Scientist: The target is a peptidase inhibitor family I36 protein from Streptomycetaceae: MKLKGSIKIGVAAVLAAGSFALSAPAASAAPNPGTCSGRDFCLYYNSNFQGATFEDGRGDSQASENYGAPNWYTFSGGNGAGVNVKNNAASAWNFNYNYSVTVYYNSNSSGPNQYFKRLTGANFNDQLKNNNASQCLDFFQACPS

The starting binder is an antibody Fv, numbered sequentially along each chain: VH: EVQLQQSGPVLVKPGASVKISCKASGYTVKDYFIHWVRQSNGKSLEWIGRIDLEDGETSYKHNFKDKASLTVDKSSSTAYMELHSLTSEDSAVYYCARYLIAYWGQGTTLTVSS VL: QAVVTQESALTTSPGETVTLTCRSSTGAVRNGHEFNWVQEKPDHLFTGLIAGTSYRAPGVPARFSGSLIGDKAALTITGAQTEDEAIYFCALHYGELGVFGGGTKLTVL

Computed backbone of the complex, before any changes:
Amino acid sequence: MKLKGSIKIGVAAVLAAGSFALSAPAASAAPNPGTCSGRDFCLYYNSNFQGATFEDGRGDSQASENYGAPNWYTFSGGNGAGVNVKNNAASAWNFNYNYSVTVYYNSNSSGPNQYFKRLTGANFNDQLKNNNASQCLDFFQACPS
Amino acid sequence: EVQLQQSGPVLVKPGASVKISCKASGYTVKDYFIHWVRQSNGKSLEWIGRIDLEDGETSYKHNFKDKASLTVDKSSSTAYMELHSLTSEDSAVYYCARYLIAYWGQGTTLTVSS
Amino acid sequence: QAVVTQESALTTSPGETVTLTCRSSTGAVRNGHEFNWVQEKPDHLFTGLIAGTSYRAPGVPARFSGSLIGDKAALTITGAQTEDEAIYFCALHYGELGVFGGGTKLTVL
Repeated sequence: MKLKGSIKIGVAAVLAAGSFALSAPAASAAPNPGTCSGRDFCLYYNSNFQGATFEDGRGDSQASENYGAPNWYTFSGGNGAGVNVKNNAASAWNFNYNYSVTVYYNSNSSGPNQYFKRLTGANFNDQLKNNNASQCLDFFQACPS
Repeated sequence: EVQLQQSGPVLVKPGASVKISCKASGYTVKDYFIHWVRQSNGKSLEWIGRIDLEDGETSYKHNFKDKASLTVDKSSSTAYMELHSLTSEDSAVYYCARYLIAYWGQGTTLTVSS
Repeated sequence: QAVVTQESALTTSPGETVTLTCRSSTGAVRNGHEFNWVQEKPDHLFTGLIAGTSYRAPGVPARFSGSLIGDKAALTITGAQTEDEAIYFCALHYGELGVFGGGTKLTVL
């Protein structure tokens, strides 16, 4: 699978005197949410916020959620639709305004993890890419580190 | 246990400014919003704004953006709300809260009186 | 600007189940992360109860639960107790900040 070179135009603004190029959010515009609502944490099957999507926004009562047992959630909408979310996500965007999310290597919010501040997104790091097992939303208490 | 301690009651004259403090203690989380809310004399609650204790990012309700200024002292985990150009309509109990308003400070009574 | 509507008052008895509701003028409440419930007791004692559908704040009794009923947020007290007499506010979040309802006075007789 070859990605067409998205040549990063190094933002020349960094070269200018007066290096306060607006602290424009490093976040480029929020990505297409796919089948996600655009209001909660959204996982993507492919890197760079591409492919099928998953969001646990059904109004469930849990701040913490396993992608595998007992529910075995699946991606929807694009490339990767129908694939289990557990161990198959490549990027994520937190569309929520109020909470942060931590994604974990192991079920039950444990093990190596990656943090997603509100209104930001990233490709999963080398430990978590295709190794995502659970997530925890930081509502009332800190999620485990 | 999460705890929010606010500064004591304030009595001022119209036109003054005041600064109310809210010290957060207990465990620390990565997402440090302090929300500010007021209740005027038995009326409903009004959301004023919020500030992130980590980076100082603020958001204000439209009708408060010229009334309130939120700041943070990260080293002491203390948020501040400065209220400007006070009138008697600003007399209220002012609260700070965190975790989407799960934990509330004890309130700071502001009285604006000639 | 959204208006958030709650029942102004409800009466129940000890041991009964009571449900308070919270509706937005701007549409259905669809996401369990879009609302909070707060209790006010005498002398301005505010305590968060529920965030989302049923994530209870630490120390909140298990008789309190949150849910979505149709297009509304709901707070249910299963087996109400006399100490549950209070004013209950919901807050609906529409981005970085929310809007409070007018509060429901719950009387437990």

How does it sit?

Colleague: The structures and every shift in binding are computed, with no measurement to confirm them. Acidic residues in heavy-chain CDR-H1 and CDR-H2 form salt bridges with target Lys117 and Arg118. CDR-H3 and CDR-L2 pack against target Phe139 and Phe140, while CDR-L1 meets target Arg39 and Asp40.

Scientist: Does the heavy-chain Tyr99→Phe + Tyr103→Glu variant show enhanced predicted affinity over the start?

Colleague: No, comparable, so the start remains the baseline. In CDR-H3, position 99 loses its packing on target Phe139 and Phe140, and position 103 loses a marginal touch. Heavy-chain Ile101 now meets target Phe140, perhaps compensating.

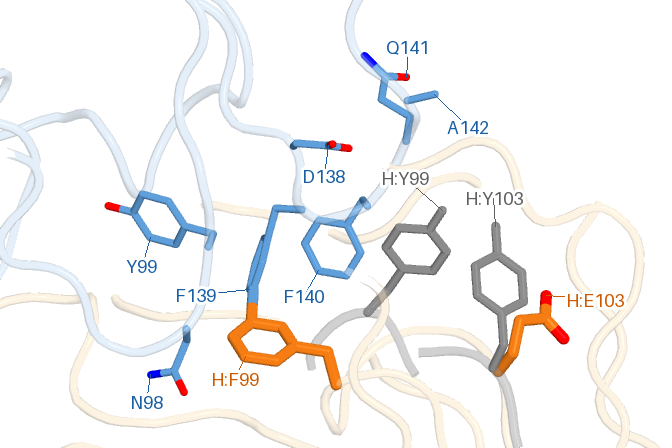
Heavy-chain Tyr99→Phe + Tyr103→Glu near target Phe139 and Phe140, with old side chains gray, new ones orange and target residues blue. The close-ups each come from a single predicted structure, whose polar contacts are dashed; the text goes by what most predictions agree on, which may be fewer bonds.

Scientist: Tell me whether heavy-chain Tyr103→Trp + light-chain Arg56→Gln + light-chain Glu96→Ser leaves predicted binding better or worse.

Colleague: Neither; it looks about equal, and the baseline stays. Light-chain Ser96 in CDR-L3 packs on target Tyr97 as glutamate did, suggesting that contact needs no charge. The other two positions contribute little contact before or after.

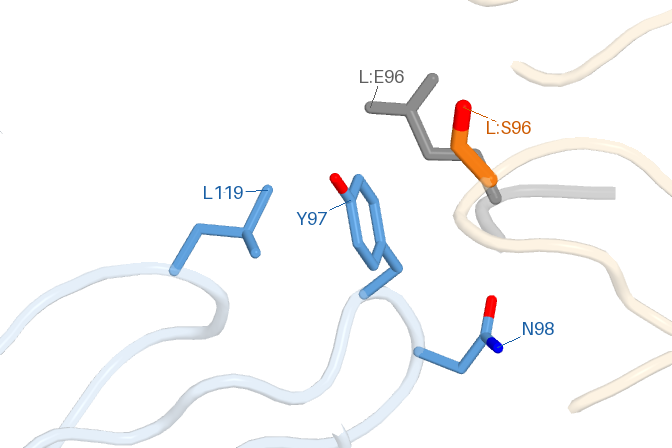
Light-chain Glu96→Ser beside target Tyr97 and Asn98.

Scientist: Determine whether light-chain Arg56→Glu retains, exceeds or falls short of the baseline's predicted binding.

Colleague: It falls short and is dropped. This CDR-L2 arginine only grazes target Phe140, and the variant has no reliable pose. Reversing the charge may be unfavorable, but the contacts cannot say why.

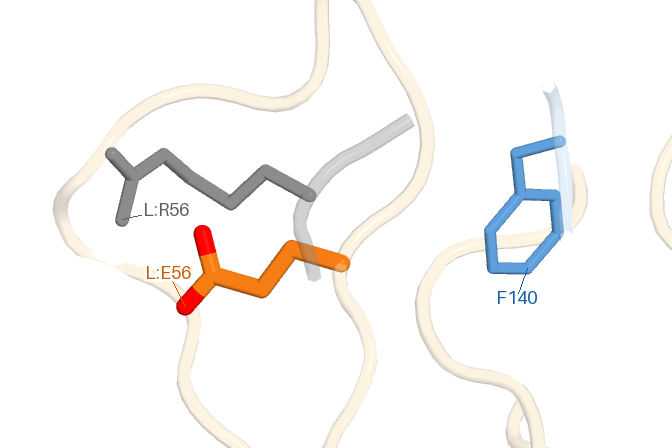
Light-chain Arg56→Glu with target Phe140.

Scientist: How does heavy-chain Phe33→Leu alter recognition of the target?

Colleague: Predicted recognition improves, making this the baseline. Leucine keeps this CDR-H1 position's packing on target Asn98 and Arg118. Heavy-chain Tyr103 and light-chain Ser54 gain hydrogen bonds to the target backbone at Phe140 and Gly59, respectively, so the smaller side chain may let the Fv settle better.

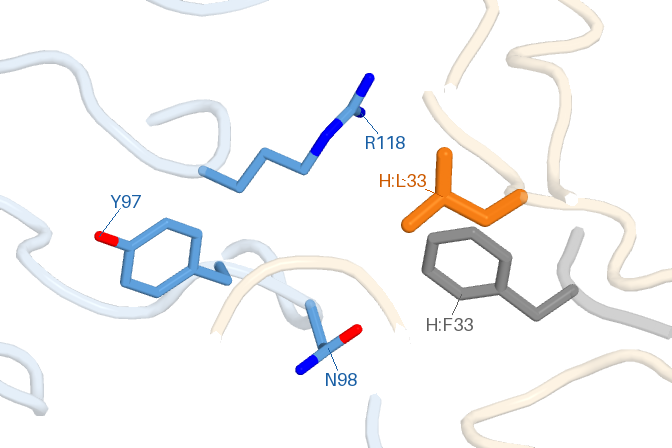
Heavy-chain Phe33→Leu beside target Asn98 and Arg118.

Scientist: Does heavy-chain Tyr99→Ser + light-chain Tyr55→Asn enhance predicted affinity?

Colleague: Yes, and both changes carry forward. Heavy-chain Ser99 gives up most of tyrosine's contact with target residues 139–142. In CDR-L2, Asn55 still packs on target Phe139 and Phe140, and its amide adds hydrogen bonds to the backbone of target Ser61 and Ala63. The pose shifts, and light-chain Ser54 bonds to target Asp60 and Gln62. Neither change can take sole credit.

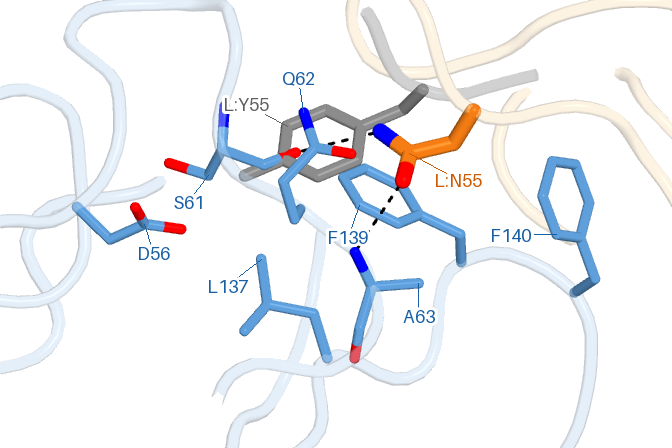
Light-chain Tyr55→Asn among target Ser61, Ala63, Phe139 and Phe140.

Scientist: Is modelled binding better or worse with light-chain Gly32→Ser?

Colleague: Worse, so glycine stays. Serine in CDR-L1 packs on target Arg39, which glycine only brushed. However, light-chain Tyr94 loses that arginine, and light-chain Ser54 and Asn55 lose target Gln62. Even a small side chain may disturb this loop's fit.

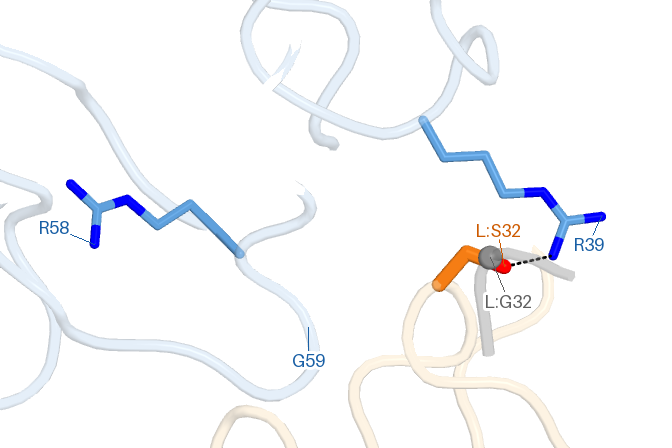
Light-chain Gly32→Ser near target Arg39 and Gly59.

Scientist: Does heavy-chain Leu33→Ile + Asp52→Phe retain, exceed or fall short of the baseline's predicted binding?

Colleague: It falls far short and is discarded. Ile33 packs on target Asn98 instead of Arg118. In CDR-H2, Phe52 still touches target Arg118 but cannot form aspartate's salt bridges to it and Lys117. That loss is a plausible cause, although heavy-chain Asp31 and Asp55 pick up the arginine.

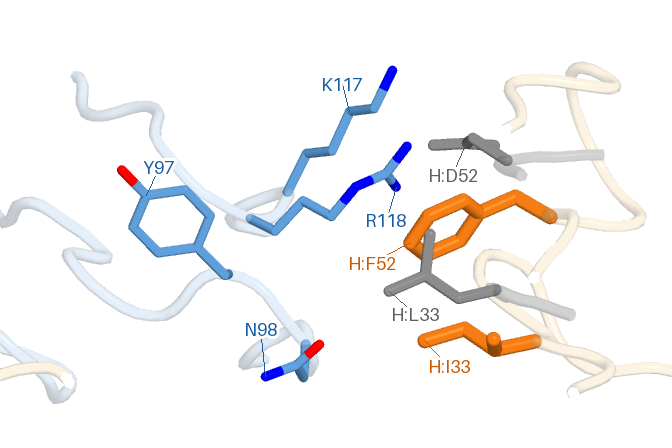
Heavy-chain Leu33→Ile + Asp52→Phe facing target Asn98, Lys117 and Arg118.

Scientist: How is recognition altered by heavy-chain Leu33→Arg + heavy-chain Leu100→Ile + light-chain Tyr94→Phe?

Colleague: It is predicted to worsen, so none is kept. Heavy-chain Arg33 hydrogen-bonds to target Asn98 but puts positive charge beside target Arg118. The pose shifts, and heavy-chain Asp52 loses its bridge to that arginine. Heavy-chain Ile100 trades target Phe139 for Tyr99, and light-chain Phe94 lets go of target Arg39. Repulsion may be one cause among several.

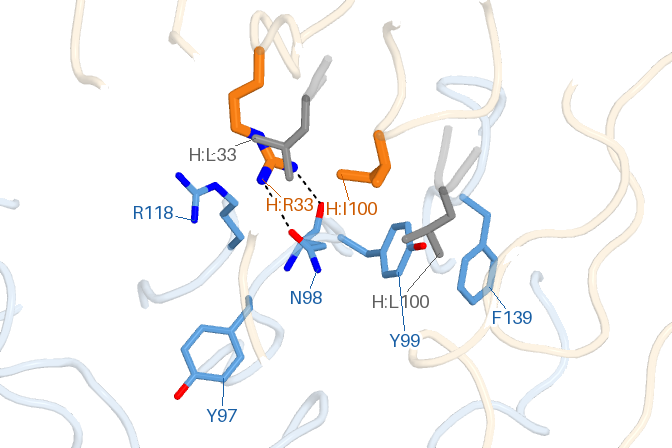
Heavy-chain Leu33→Arg + Leu100→Ile near target Asn98, Arg118 and Phe139.

Scientist: Is predicted affinity enhanced by heavy-chain Val29→Pro + light-chain Ser54→Ile + light-chain Ala57→Val?

Colleague: Yes, and this becomes the baseline. Light-chain Ile54 exchanges serine's hydrogen bonds for packing along target Asp60, Ser61 and Gln62, so even a polar loop can accommodate a hydrophobic neighbor. Light-chain Val57 packs on target Phe140 as alanine did. Heavy-chain position 29 has no stable contact either way. Their separate shares are unknown.

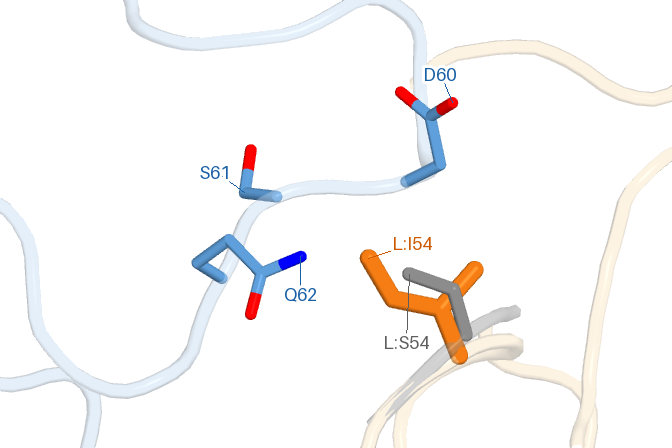
Light-chain Ser54→Ile beside target Asp60, Ser61 and Gln62.

Scientist: Tell me whether heavy-chain Asp31→Trp leaves predicted binding better or worse.

Colleague: Much worse, so aspartate stays, despite having no lasting contact in the baseline. Tryptophan reaches from CDR-H1 to target Ser100, Tyr115 and Asp138, but the pose moves and heavy-chain Arg50 loses its hydrogen bonds to target Tyr97 and Asn98. The large ring seems to gain contact by displacing its neighbors.

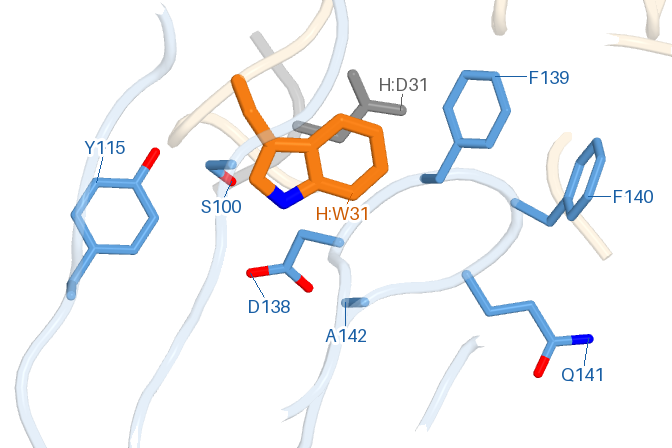
Heavy-chain Asp31→Trp near target Ser100, Tyr115 and Asp138.

Scientist: Determine whether light-chain Asn55→Trp + Arg56→Phe retains, exceeds or falls short of the baseline's modelled binding.

Colleague: It falls far short, and the baseline holds. Trp55 packs on target Leu137, Phe139 and Phe140 but lacks asparagine's bonds to the target backbone. Phe56 stays peripheral. The pose shifts and light-chain Asn31 loses target Ser37, Asp40 and Gly57, perhaps because of the added bulk.

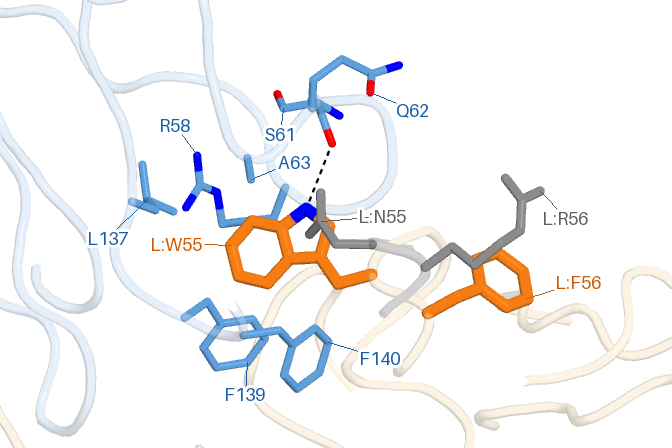
Light-chain Asn55→Trp + Arg56→Phe near target Ala63, Phe139 and Phe140.

Scientist: How does heavy-chain Asp52→Asn + Glu57→Leu alter recognition?

Colleague: Predicted recognition worsens sharply, so both are set aside. Asn52 has aspartate's shape without its charge, and the salt bridges to target Lys117 and Arg118 disappear. Leu57 loses only faint contacts. Light-chain Asn31 also loses hydrogen bonds. Charge at heavy-chain 52 probably matters, though it is never changed alone.

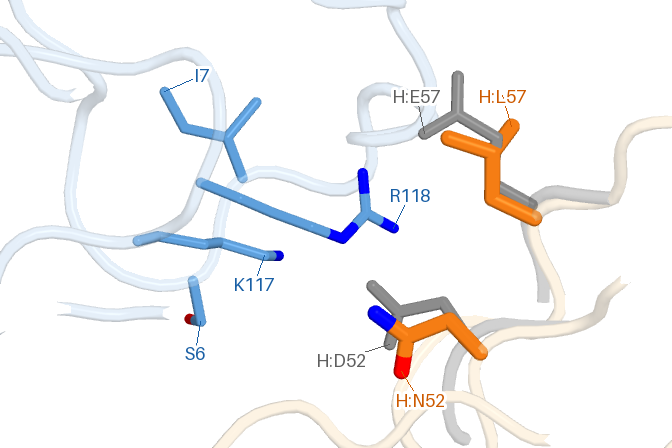
Heavy-chain Asp52→Asn + Glu57→Leu near target Lys117 and Arg118.

Scientist: Does light-chain Gly52→Arg show enhanced predicted affinity?

Colleague: No, comparable, and it is not adopted. Glycine in CDR-L2 hardly meets the target, whereas arginine forms a salt bridge with target Asp40 and hydrogen bonds to target Asp56, Ser61 and Tyr99. Meanwhile, light-chain Asn31 loses its bond to target Asp40, and heavy-chain Arg50 loses those to target Tyr97 and Asn98. The gains and losses apparently cancel.

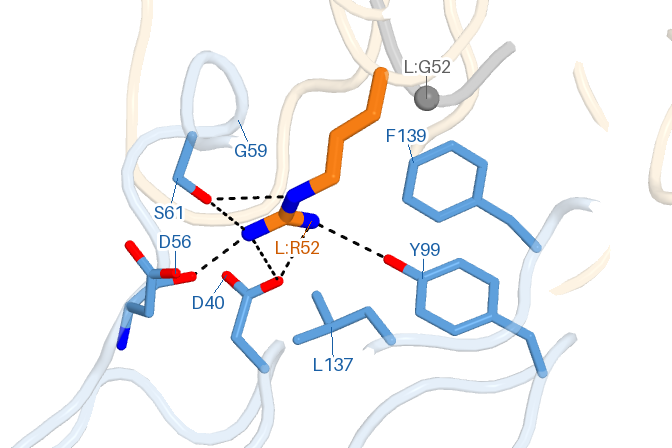
Light-chain Gly52→Arg among target Asp40, Asp56, Ser61 and Tyr99.

Scientist: Is binding expected to be better or worse with heavy-chain Glu57→Asn + heavy-chain Leu100→Phe + light-chain Ile54→Val?

Colleague: Far worse, leaving the baseline unchanged. Heavy-chain Phe100 loses leucine's packing on target Asn98 and only skims Phe139. The shorter light-chain Val54 scarcely reaches target Asp60. Heavy-chain position 57 remains marginal. Either packing loss could be responsible.

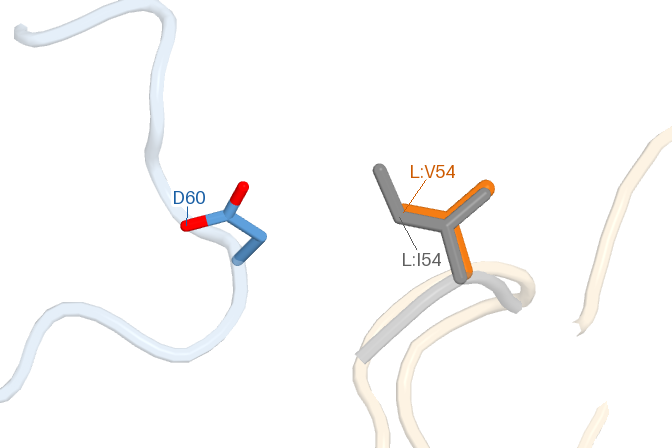
Light-chain Ile54→Val beside target Asp60, with the old binder laid onto the new pose.

Scientist: Does heavy-chain Glu54→Tyr + light-chain Ile54→Tyr retain, exceed or fall short of the baseline's predicted binding?

Colleague: It falls far short. Neither tyrosine finds a stable contact, so the heavy-chain salt bridge to target Lys117 and the light-chain packing on target residues 60–62 both go unreplaced. The pose shifts, and light-chain Asn31 again loses its hold on target Asp40.

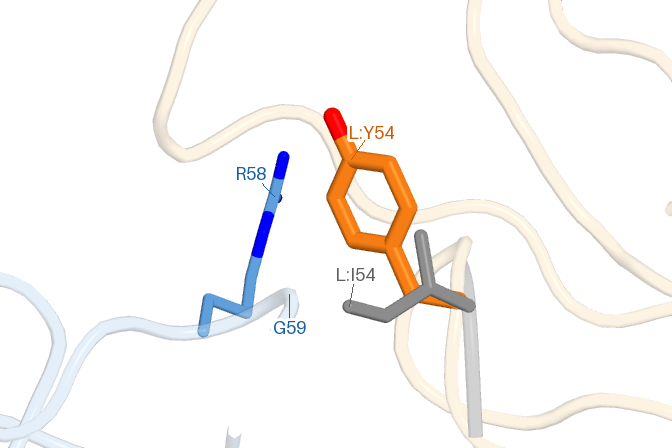
Light-chain Ile54→Tyr near target Arg58 and Gly59, with the old binder laid onto the new pose.

Scientist: Which design is best overall?

Colleague: The one carrying heavy-chain Val29→Pro + Phe33→Leu + Tyr99→Ser and light-chain Ser54→Ile + Tyr55→Asn + Ala57→Val. It has a confidently modelled interface and is predicted to bind far better than the start. Its sequence is: VH: EVQLQQSGPVLVKPGASVKISCKASGYTPKDYLIHWVRQSNGKSLEWIGRIDLEDGETSYKHNFKDKASLTVDKSSSTAYMELHSLTSEDSAVYYCARSLIAYWGQGTTLTVSS VL: QAVVTQESALTTSPGETVTLTCRSSTGAVRNGHEFNWVQEKPDHLFTGLIAGTINRVPGVPARFSGSLIGDKAALTITGAQTEDEAIYFCALHYGELGVFGGGTKLTVL

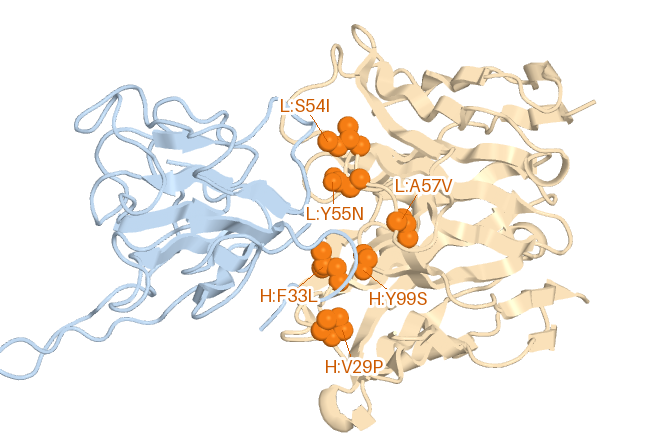
The whole final complex, target pale blue and binder pale orange, with side chains that differ from the start as orange spheres.

Scientist: What does this target want from a binder?

Colleague: The predictions favor acidic side chains at heavy-chain 52, 54 and 55, facing target Lys117 and Arg118. They favor leucines at heavy-chain 33 and 100 against target Asn98, with heavy-chain Arg50 hydrogen-bonding there. Target Phe139 and Phe140 appear to suit modest side chains such as heavy-chain Ser99 and light-chain Val57. Along target residues 60–63, light-chain Ile54 supplies packing and Asn55 supplies backbone hydrogen bonds, while light-chain Asn31 holds target Asp40. Many of these preferences rest on combined changes.

The predictions argue against removing the CDR-H2 charges, adding positive charge beside target Arg118, replacing light-chain Gly32 with serine, or putting glutamate at light-chain 56. They also disfavor bulky rings at heavy-chain 31 and 100 and light-chain 54 and 55. New contacts seem to offer little when they displace the hydrogen bonds already holding the interface.